# Substitutions in a nanobody against a glycine betaine transporter domain

This site asks a binder to cover greasy side chains on a helical surface while accommodating the charged and polar groups around them. Burying hydrocarbon is generally favorable, whereas stripping water from a charge costs energy unless a partner replaces it. The target is an Enterobacterales protein containing the substrate-binding domain of an ABC-type glycine betaine transport system, and the binder is a nanobody.

Target sequence: MRLTSRLLGLLSATLLFTASVHAAPLILATKSFTEQHILSALTVQYLQKKGFQVQPQTNIATVISRNAMINKQVDMTWEYTGTSLIIFNHIKERMTPEQSYETVKRLDAKHGLVWLKPADMNNTYAFAMQRKRAEDEHINTMTF

Starting nanobody: EVQLVESGGGLVQAGGSLRLSCVASGITIGKRLIAWYRQPPGNERDWVATIFRDLTVYADSVKGRFTVSRDNAKNTLYLQMNSLEPEDTATYYCWDMKERIWGQGTLVTVSS

This is the structural model for those sequences.
């Protein structure tokens, strides 16, 4: 009795489907006016060169953008420091742009927000991120 | 004091080309976000193009036809405008974001 079972070598090319778990796109809230669209386009280009996926969301009103960042629905935005100082942090004291930026940076840290400023931009306008997302993506500077 | 001075505007036929210049003083142009805007007759200013560091971005209406560049040695920003159309007729301005300063503008007229 010869049972020659030739095991068919299954050349199962095991396609190792490495499902790369990509981090979700960075959500960039963008207000409806032209300066916001310019900054958004520059930010998208900059971060894409760094290997990030970025999804701009346009026509997001100031208060909605703020709440969405605090609630982790949006990761980042460009914002006037005076808006955060006066409207969101209720500071009525007059400040220089530099003082306003440093004050807002300190106060908004209590809300889980980080403020970054590219060199050679005035301090009336700066970049804000949700802190946890910035930490998870290792974003600690915006140096275009 | 920051000053921006545009030049190079003029009358050109449709399909033609122009190069605009924006000479800066009081700043180092290579360290600034500088934009080109245009104001068509009777209309608001529209954004055209921006350069910051090695990044350039364009309005959809000018992509592929206009190129922004700079010469740091001359502290000058350029706008190369190719394949000009009558709707490109406008006064063209430089704008420095940090100081929020405009140039005086240079008129471009594109005839059909």
């Amino acid at each position: 009795m010869r049972l020659t079972s030739r095991l068919l070598g299954l050349l199962s090319a095991t396609l190792l489907f490495t499902a790369s778990v990509h981090a979700a796109p960075l959500i960039l809230a963008t207000k409806s006016f032209t300066e916001q669209h310019i900054l958004s386009a520059l930010t998208v280009q900059y971060l894409q060169k760094k290997g990030f996926q970025v999804q701009p969301q346009t026509n997001i009103a100031t208060v909605i953008s703020r709440n969405a960042m605090i609630n982790k629905q949006v990761d980042m935005t460009w914002e006037y420091t005076g808006t955060s100082l006066i409207i969101f942090n209720h500071i009525k004291e007059r400040m220089t742009p530099e003082q306003s930026y440093e004050t807002v940076k300190r106060l908004d840290a209590k809300h889980g927000l980080v403020w970054l400023k590219p060199a050679d931009m005035n301090n009336t306008y700066a970049f804000a991120m949700q802190r946890k997302r910035a930490e998870d993506e290792h974003i600690n500077t915006m140096t275009f | 004091e920051v000053q921006l001075v545009e030049s190079g505007g003029g009358l050109v036929q449709a399909g033609g080309s122009l190069r605009l210049s924006c000479v800066a003083s009081g700043i180092t142009i290579g360290k600034r976000l500088i934009a080109w805007y245009r104001q068509p007759p009777g209309n608001e200013r529209d954004w055209v193009a921006t350069i910051f560091r090695d990044l350039t971005v364009y309005a959809d209406s000018v992509k592929g036809r206009f190129t922004v560049s700079r010469d740091n040695a001359k502290n000058t920003l350029y706008l190369q405008m190719n394949s000009l159309e009558p709707e490109d007729t406008a006064t063209y301005y430089c704008w420095d974001m940090k100081e929020r300063i405009w140039g005086q503008g240079t008129l471009v007229t594109v005839s059909s």

All structures and binding changes here are computed, and none is measured at the bench. Numbering is sequential along each chain and follows no antibody scheme. Each variant is built on the reference, the best design so far, and all substitutions are in the binder.

## 1. Leu33Arg/Thr50Asp/Asp54Tyr

Owing to Leu33Arg/Thr50Asp/Asp54Tyr, the complex is predicted to weaken sharply. In the reference, CDR1 Leu33 rests on target Leu42, CDR2 Thr50 rests on target Ile38, and CDR2 Asp54 grazes target Lys49. The variant has no reliable pose. Placing two charges against hydrocarbon is a plausible cause.

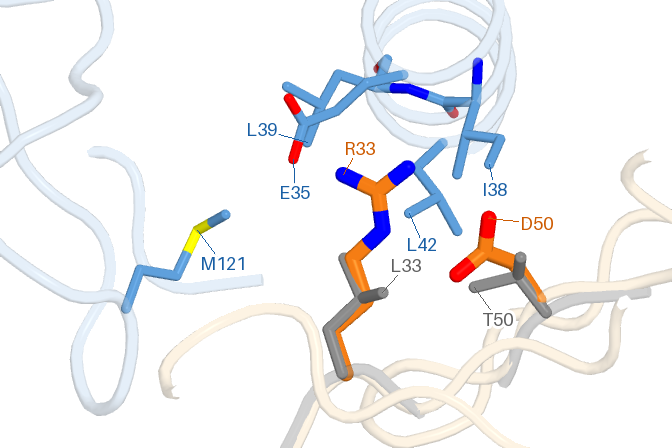
Leu33Arg and Thr50Asp laid onto the reference pose near target Ile38 and Leu42, with old side chains gray, new ones orange and target residues blue. In every panel, a dashed line is a polar contact in that particular model; only those that persist from model to model count as bonds in the text.

## 2. Thr50Asp/Lys98Gly

With Thr50Asp/Lys98Gly, the binder ends up with much worse predicted binding. No dependable pose emerges. Aspartate again faces target Ile38, while glycine removes the CDR3 side chain that lay against target Asn122 and may loosen the backbone that hydrogen-bonded to it. Either could be responsible.

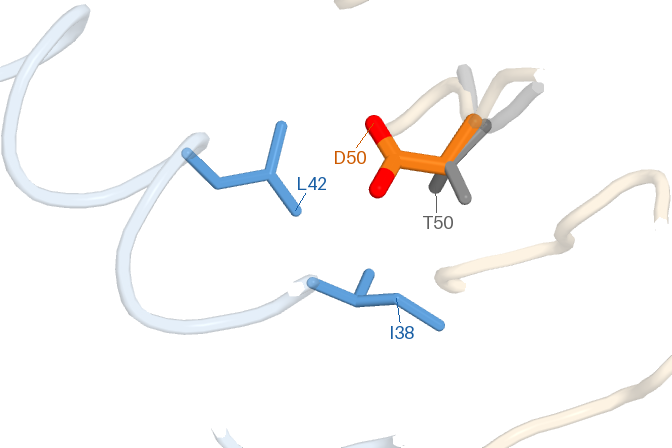
Thr50Asp beside target Ile38 and Leu42.

## 3. Thr56Glu/Arg100Lys

If Thr56Glu/Arg100Lys is made, the binder is expected to bind about equally well. CDR2 position 56 hydrogen-bonds to target Gln45 through its backbone, which glutamate preserves. In CDR3, lysine inherits arginine's salt bridge to target Glu35. Both interactions survive, which probably explains the tolerance. The reference stays.

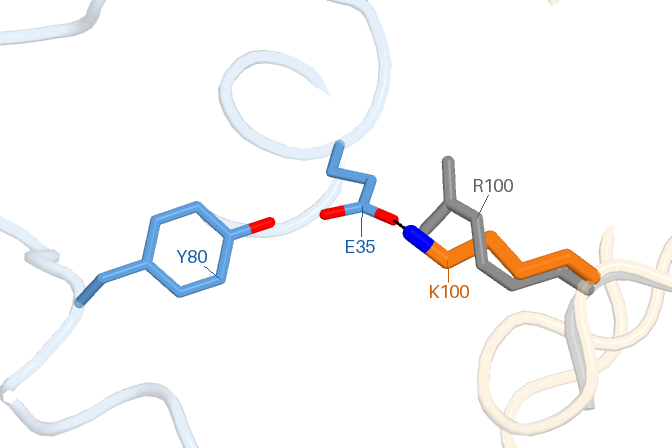
Arg100Lys near target Glu35 and Tyr80, with the old binder laid onto the new pose.

## 4. Thr50Val/Arg53Lys

The Thr50Val/Arg53Lys variant is modelled to associate about as readily as the reference. Valine, similar to threonine in shape, keeps target Ile38 and reaches target Leu42. CDR2 Lys53 retains the salt bridge to target Asp120 and adds a hydrogen bond to the backbone of target Phe144. Binder Phe52 and Lys98 lose some packing, perhaps offsetting these gains. Neither substitution is kept.

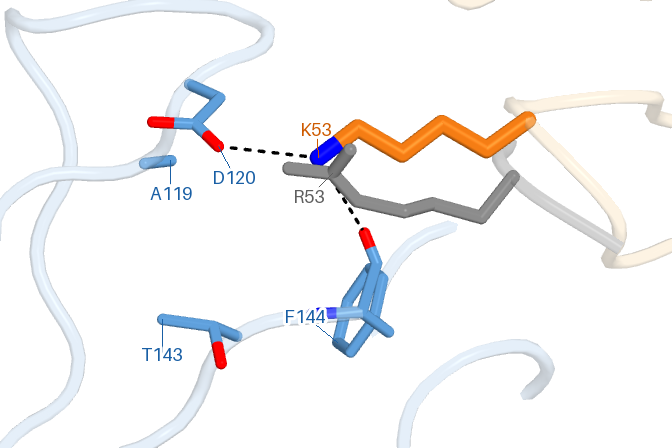
Arg53Lys beside target Asp120 and Phe144.

## 5. Leu33Ile/Phe52Asp

Versus the reference, Leu33Ile/Phe52Asp is predicted to be by far the weaker binder. It cannot be placed with confidence. Isoleucine is a modest change beside target Leu42, so suspicion falls on aspartate, which replaces a CDR2 ring lying against target Leu42 and Phe144 with a short, charged group.

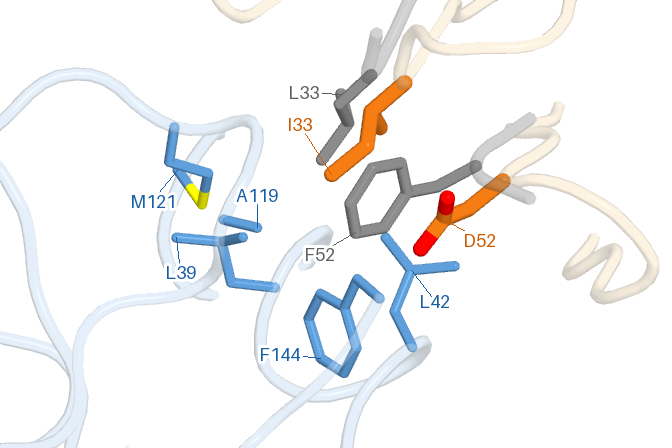
Phe52Asp and Leu33Ile near target Leu42, Met121 and Phe144.

## 6. Asp54Thr/Trp95Glu

With Asp54Thr/Trp95Glu, the modelled complex stays about as stable as before. Position 54 still only brushes target Lys49. CDR3 Trp95 lay against target Glu35, whereas glutamate makes no lasting contact, suggesting that the ring contributes little here. The reference is unchanged.

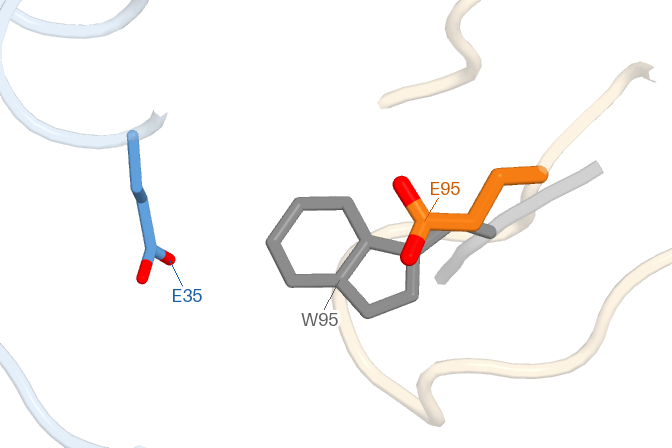
Trp95Glu near target Glu35.

## 7. Leu33Ile/Leu55Val

As for Leu33Ile/Leu55Val, the binder ends up binding worse in the prediction. Ile33 keeps target Leu42 and adds target Met121. CDR2 Leu55 spanned target Leu42, Tyr46, Lys49 and Phe144, but the shorter valine reaches only Leu42 and Gln45. That lost coverage may outweigh a new salt bridge between binder Asp54 and target Lys49.

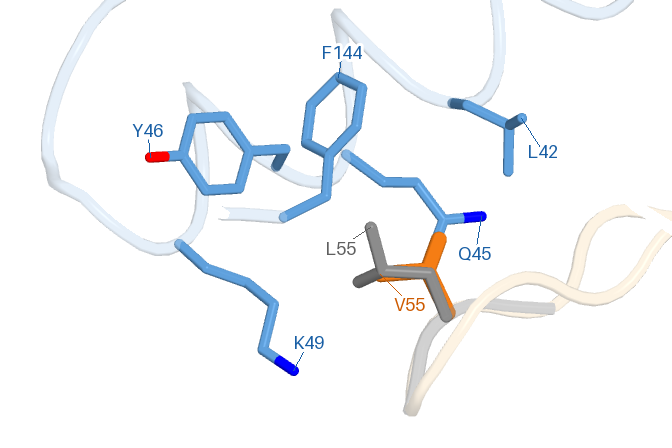
Leu55Val among target Leu42, Gln45, Tyr46, Lys49 and Phe144.

## 8. Ile29Val/Val57Leu

If Ile29Val/Val57Leu is made, the binder is expected to bind better. CDR1 position 29 has no steady target contact in either form. In CDR2, leucine keeps valine's contacts with target Ala41 and Leu42 and extends to Ile38 and Gln45. Broader helix coverage may help, although contacts also shift elsewhere: binder Asp54 pairs with target Lys49, and binder Arg53 loses its salt bridge to target Asp120. This variant becomes the reference.

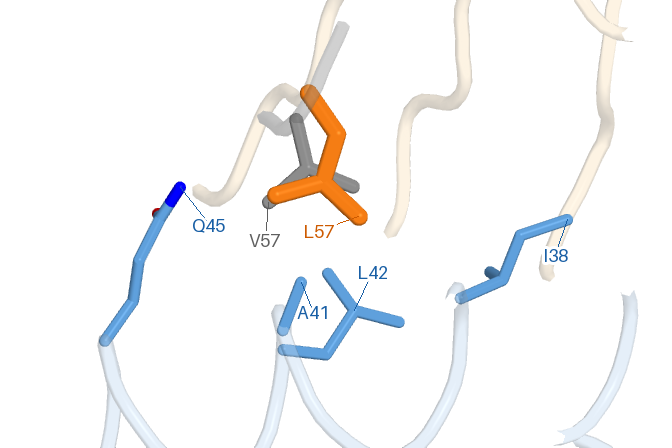
Val57Leu against target Ile38, Ala41, Leu42 and Gln45.

## 9. Arg53Tyr/Thr56Met/Arg100Lys

The Arg53Tyr/Thr56Met/Arg100Lys variant is modelled to associate less readily than the reference. Tyr53 gives up arginine's hydrogen bond to the target Phe144 backbone, instead lying against that residue and bonding to target Asp120. Positions 56 and 100 keep their interactions. Binder Lys98 loses a salt bridge to Asp120, so reduced charge pairing may matter, but the contacts give no clear cause.

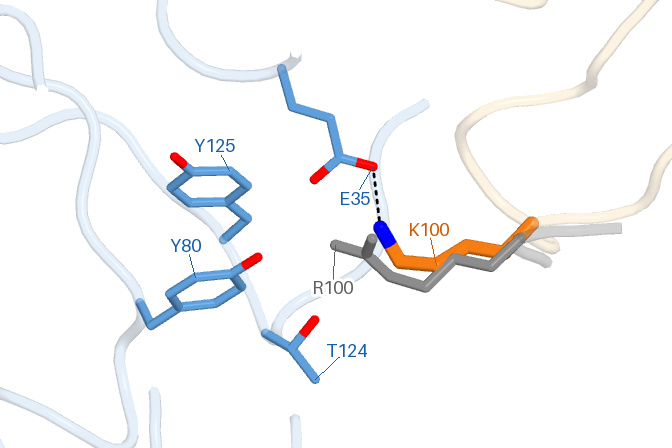
Arg100Lys near target Glu35 and Tyr125.

## 10. Thr50Met/Met97Ile

Against the reference, Thr50Met/Met97Ile is probably a much weaker binder. The prediction finds no convincing pose. Methionine may be too long for threonine's place beside target Ile38. Alternatively, branched isoleucine may fit poorly where CDR3 Met97 lay among target Glu35, Leu39 and Asn122.

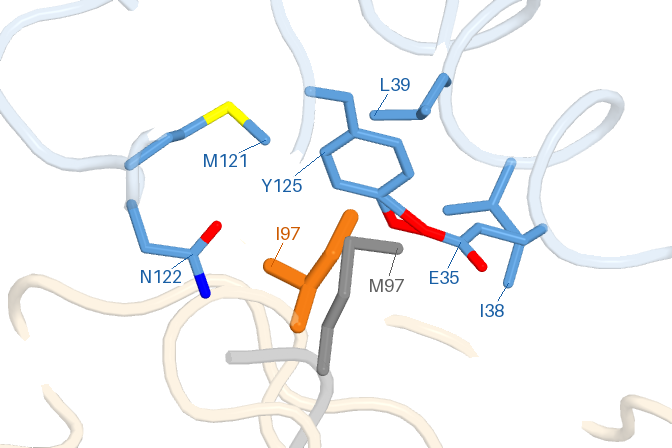
Met97Ile near target Glu35, Leu39 and Asn122.

## 11. Leu57Val/Met97Asp/Arg100Asn

Owing to Leu57Val/Met97Asp/Arg100Asn, the complex is predicted to strengthen greatly. Position 57 returns to its smaller footprint, and Asn100 gives up the salt bridge to target Glu35. Asp97 trades methionine's packing on target Glu35 and Leu39 for hydrogen bonds to target Tyr125 and Asn122, including the latter's backbone. Binder Lys98 also bonds to Asn122, and binder Arg53 regains its salt bridge to target Asp120.

This polar network plausibly outweighs the repulsion between Asp97 and nearby Glu35, though no substitution is isolated. All three pass into the new reference.

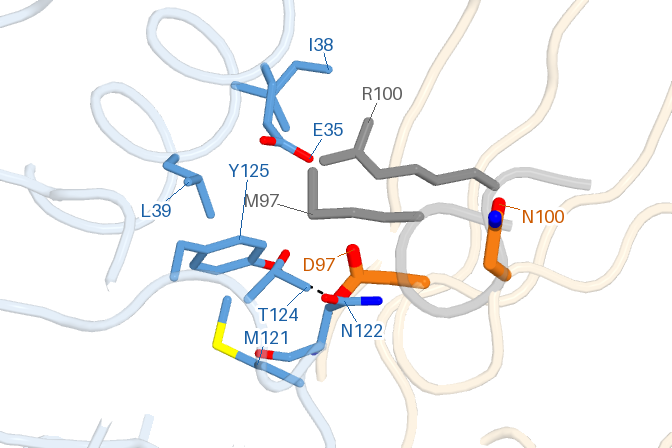
Met97Asp and Arg100Asn near target Glu35, Asn122 and Tyr125.

## 12. Gly30Ser/Thr56Asp/Asp97Phe

With Gly30Ser/Thr56Asp/Asp97Phe, the binder ends up with poorer predicted binding. CDR1 position 30 still makes no steady contact, and Asp56 keeps the backbone bond to target Gln45. Phe97 lies against target Leu39, Met121, Asn122 and Tyr125 and retains its own backbone bond, but cannot make aspartate's side-chain hydrogen bonds. Binder Arg53 also loses its salt bridge. Extra packing appears not to repay the lost polar contacts.

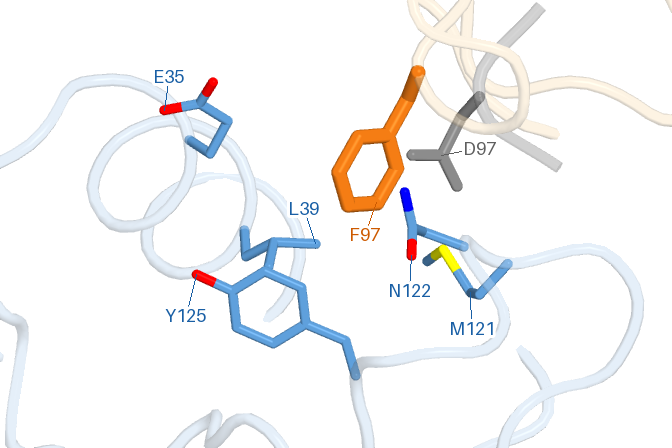
Asp97Phe among target Leu39, Met121, Asn122 and Tyr125.

## 13. Arg32Lys/Leu33Gly/Asp54Gln

If Arg32Lys/Leu33Gly/Asp54Gln is made, binding is expected to be far worse. No trustworthy pose remains. All three original residues touch the target only lightly, so direct contacts do not explain the loss. Glycine might leave a cavity near target Leu42 and Met121, or make CDR1 too flexible.

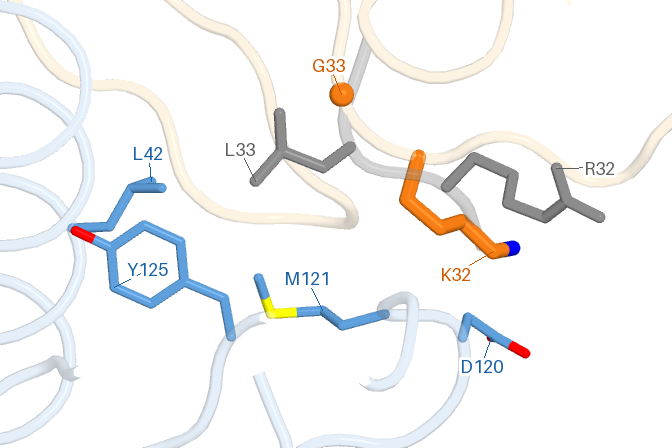
Leu33Gly and Arg32Lys near target Leu42, Asp120 and Met121.

## 14. Phe52Leu/Thr56Ile

The Phe52Leu/Thr56Ile variant is modelled to associate as readily as the reference. Leu52 keeps target Leu42 and Phe144 but loses Met121, and Ile56 preserves the backbone bond to target Gln45. The salt bridge from binder Arg53 disappears without evident cost. A nonaromatic hydrophobe seems sufficient at 52, and the reference stays.

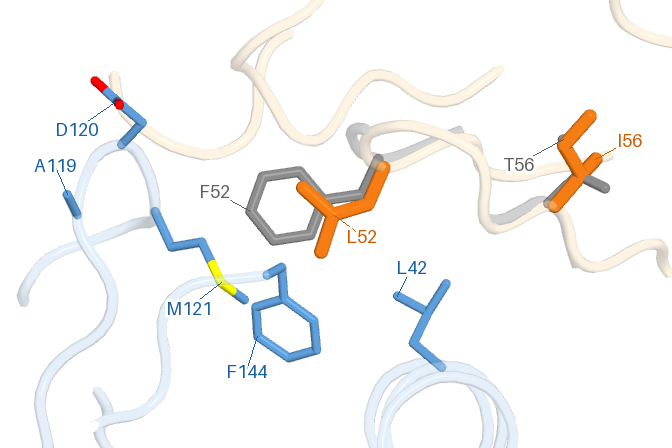
Phe52Leu and Thr56Ile, with target Leu42, Met121 and Phe144.

## 15. Arg32Tyr/Thr50Asp

Versus the reference, Arg32Tyr/Thr50Asp is predicted to be much the weaker binder. Its placement is uncertain. Arg32 only skimmed target Asp120, whereas Thr50 sat on target Ile38. Thr50Asp has now accompanied a lost pose with three different sets of partners, which suggests that a carboxylate is poorly tolerated there.

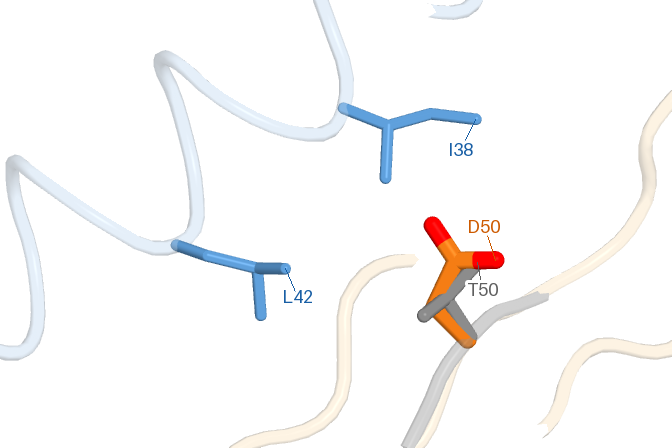
Thr50Asp laid onto the reference pose beside target Ile38 and Leu42.

## 16. Lys31Leu/Asp97Ser

Owing to Lys31Leu/Asp97Ser, the computed complex weakens greatly. CDR1 position 31 only brushes target Asp120 before and after. Ser97 scarcely reaches target Asn122 and loses the hydrogen bonds to it and to Tyr125. Binder Lys98 also loses its backbone bond to Asn122, while gaining a salt bridge to Asp120. Serine probably lacks both aspartate's polar reach and the bulk that may partly compensate in phenylalanine.

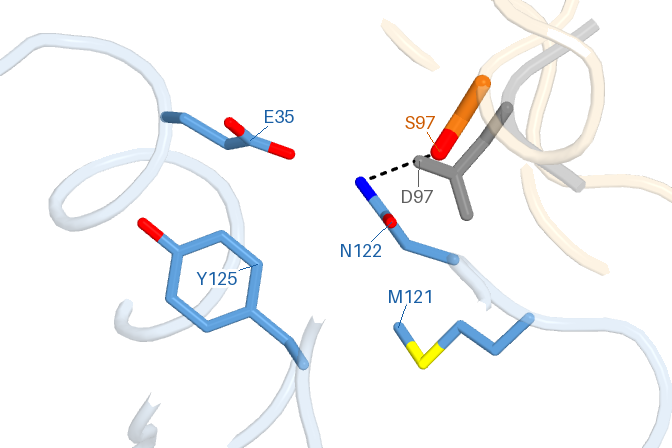
Asp97Ser near target Asn122 and Tyr125.

## 17. Phe52Tyr/Leu55Tyr

As for Phe52Tyr/Leu55Tyr, the binder ends up with better predicted binding. Tyr52 keeps its packing on target Leu42, Met121 and Phe144, and adds a hydrogen bond to the backbone of target Ala119, presumably through its hydroxyl. Tyr55 leaves Leu42 but still covers target Gln45, Tyr46, Lys49 and Phe144. Either ring may supply the gain, and both are carried forward.

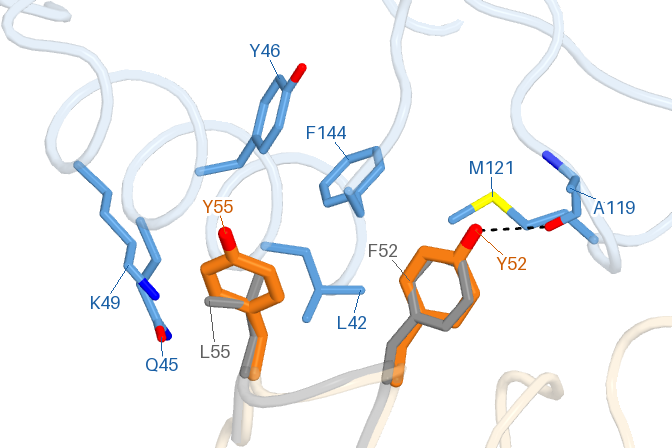
Leu55Tyr and Phe52Tyr among target Leu42, Tyr46, Lys49, Ala119 and Phe144.

## The final design

Variant 17 is the best overall, with a confidently modelled interface and far better predicted binding than the start. It carries Ile29Val/Phe52Tyr/Leu55Tyr/Met97Asp/Arg100Asn.

Final sequence: EVQLVESGGGLVQAGGSLRLSCVASGITVGKRLIAWYRQPPGNERDWVATIYRDYTVYADSVKGRFTVSRDNAKNTLYLQMNSLEPEDTATYYCWDDKENIWGQGTLVTVSS

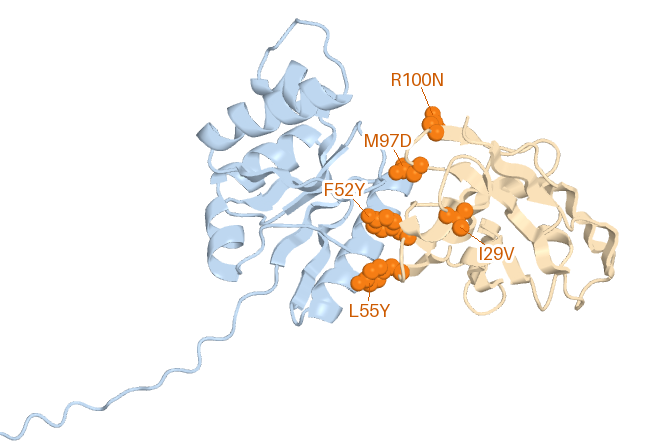
The whole final complex, with the target pale blue, the binder pale orange and side chains that differ from the start as orange spheres.

## What this target wants

The predictions favor uncharged packing along the target helix. Binder framework Trp47 covers target Thr34 and Ile38, a small threonine or valine suits position 50, and valine or leucine fits at 57. Positions 52 and 55 favor substantial hydrophobic side chains around target Phe144, with paired tyrosines doing best.

At the target loop, the predictions favor precise polar contacts. Binder Asp97 bonds to target Asn122 and Tyr125, supported by the binder Lys98 backbone, and arginine or lysine at 53 can pair with target Asp120. Position 56 binds through its backbone and accepts glutamate or isoleucine, while the salt bridge from position 100 appears dispensable.

The predictions disfavor aspartate at 50 or 52, methionine at 50, arginine or glycine at 33, a shortened side chain at 55, glycine at 98, and serine, isoleucine or phenylalanine at 97. Each was tried alongside other substitutions, so these individual assignments remain inferences.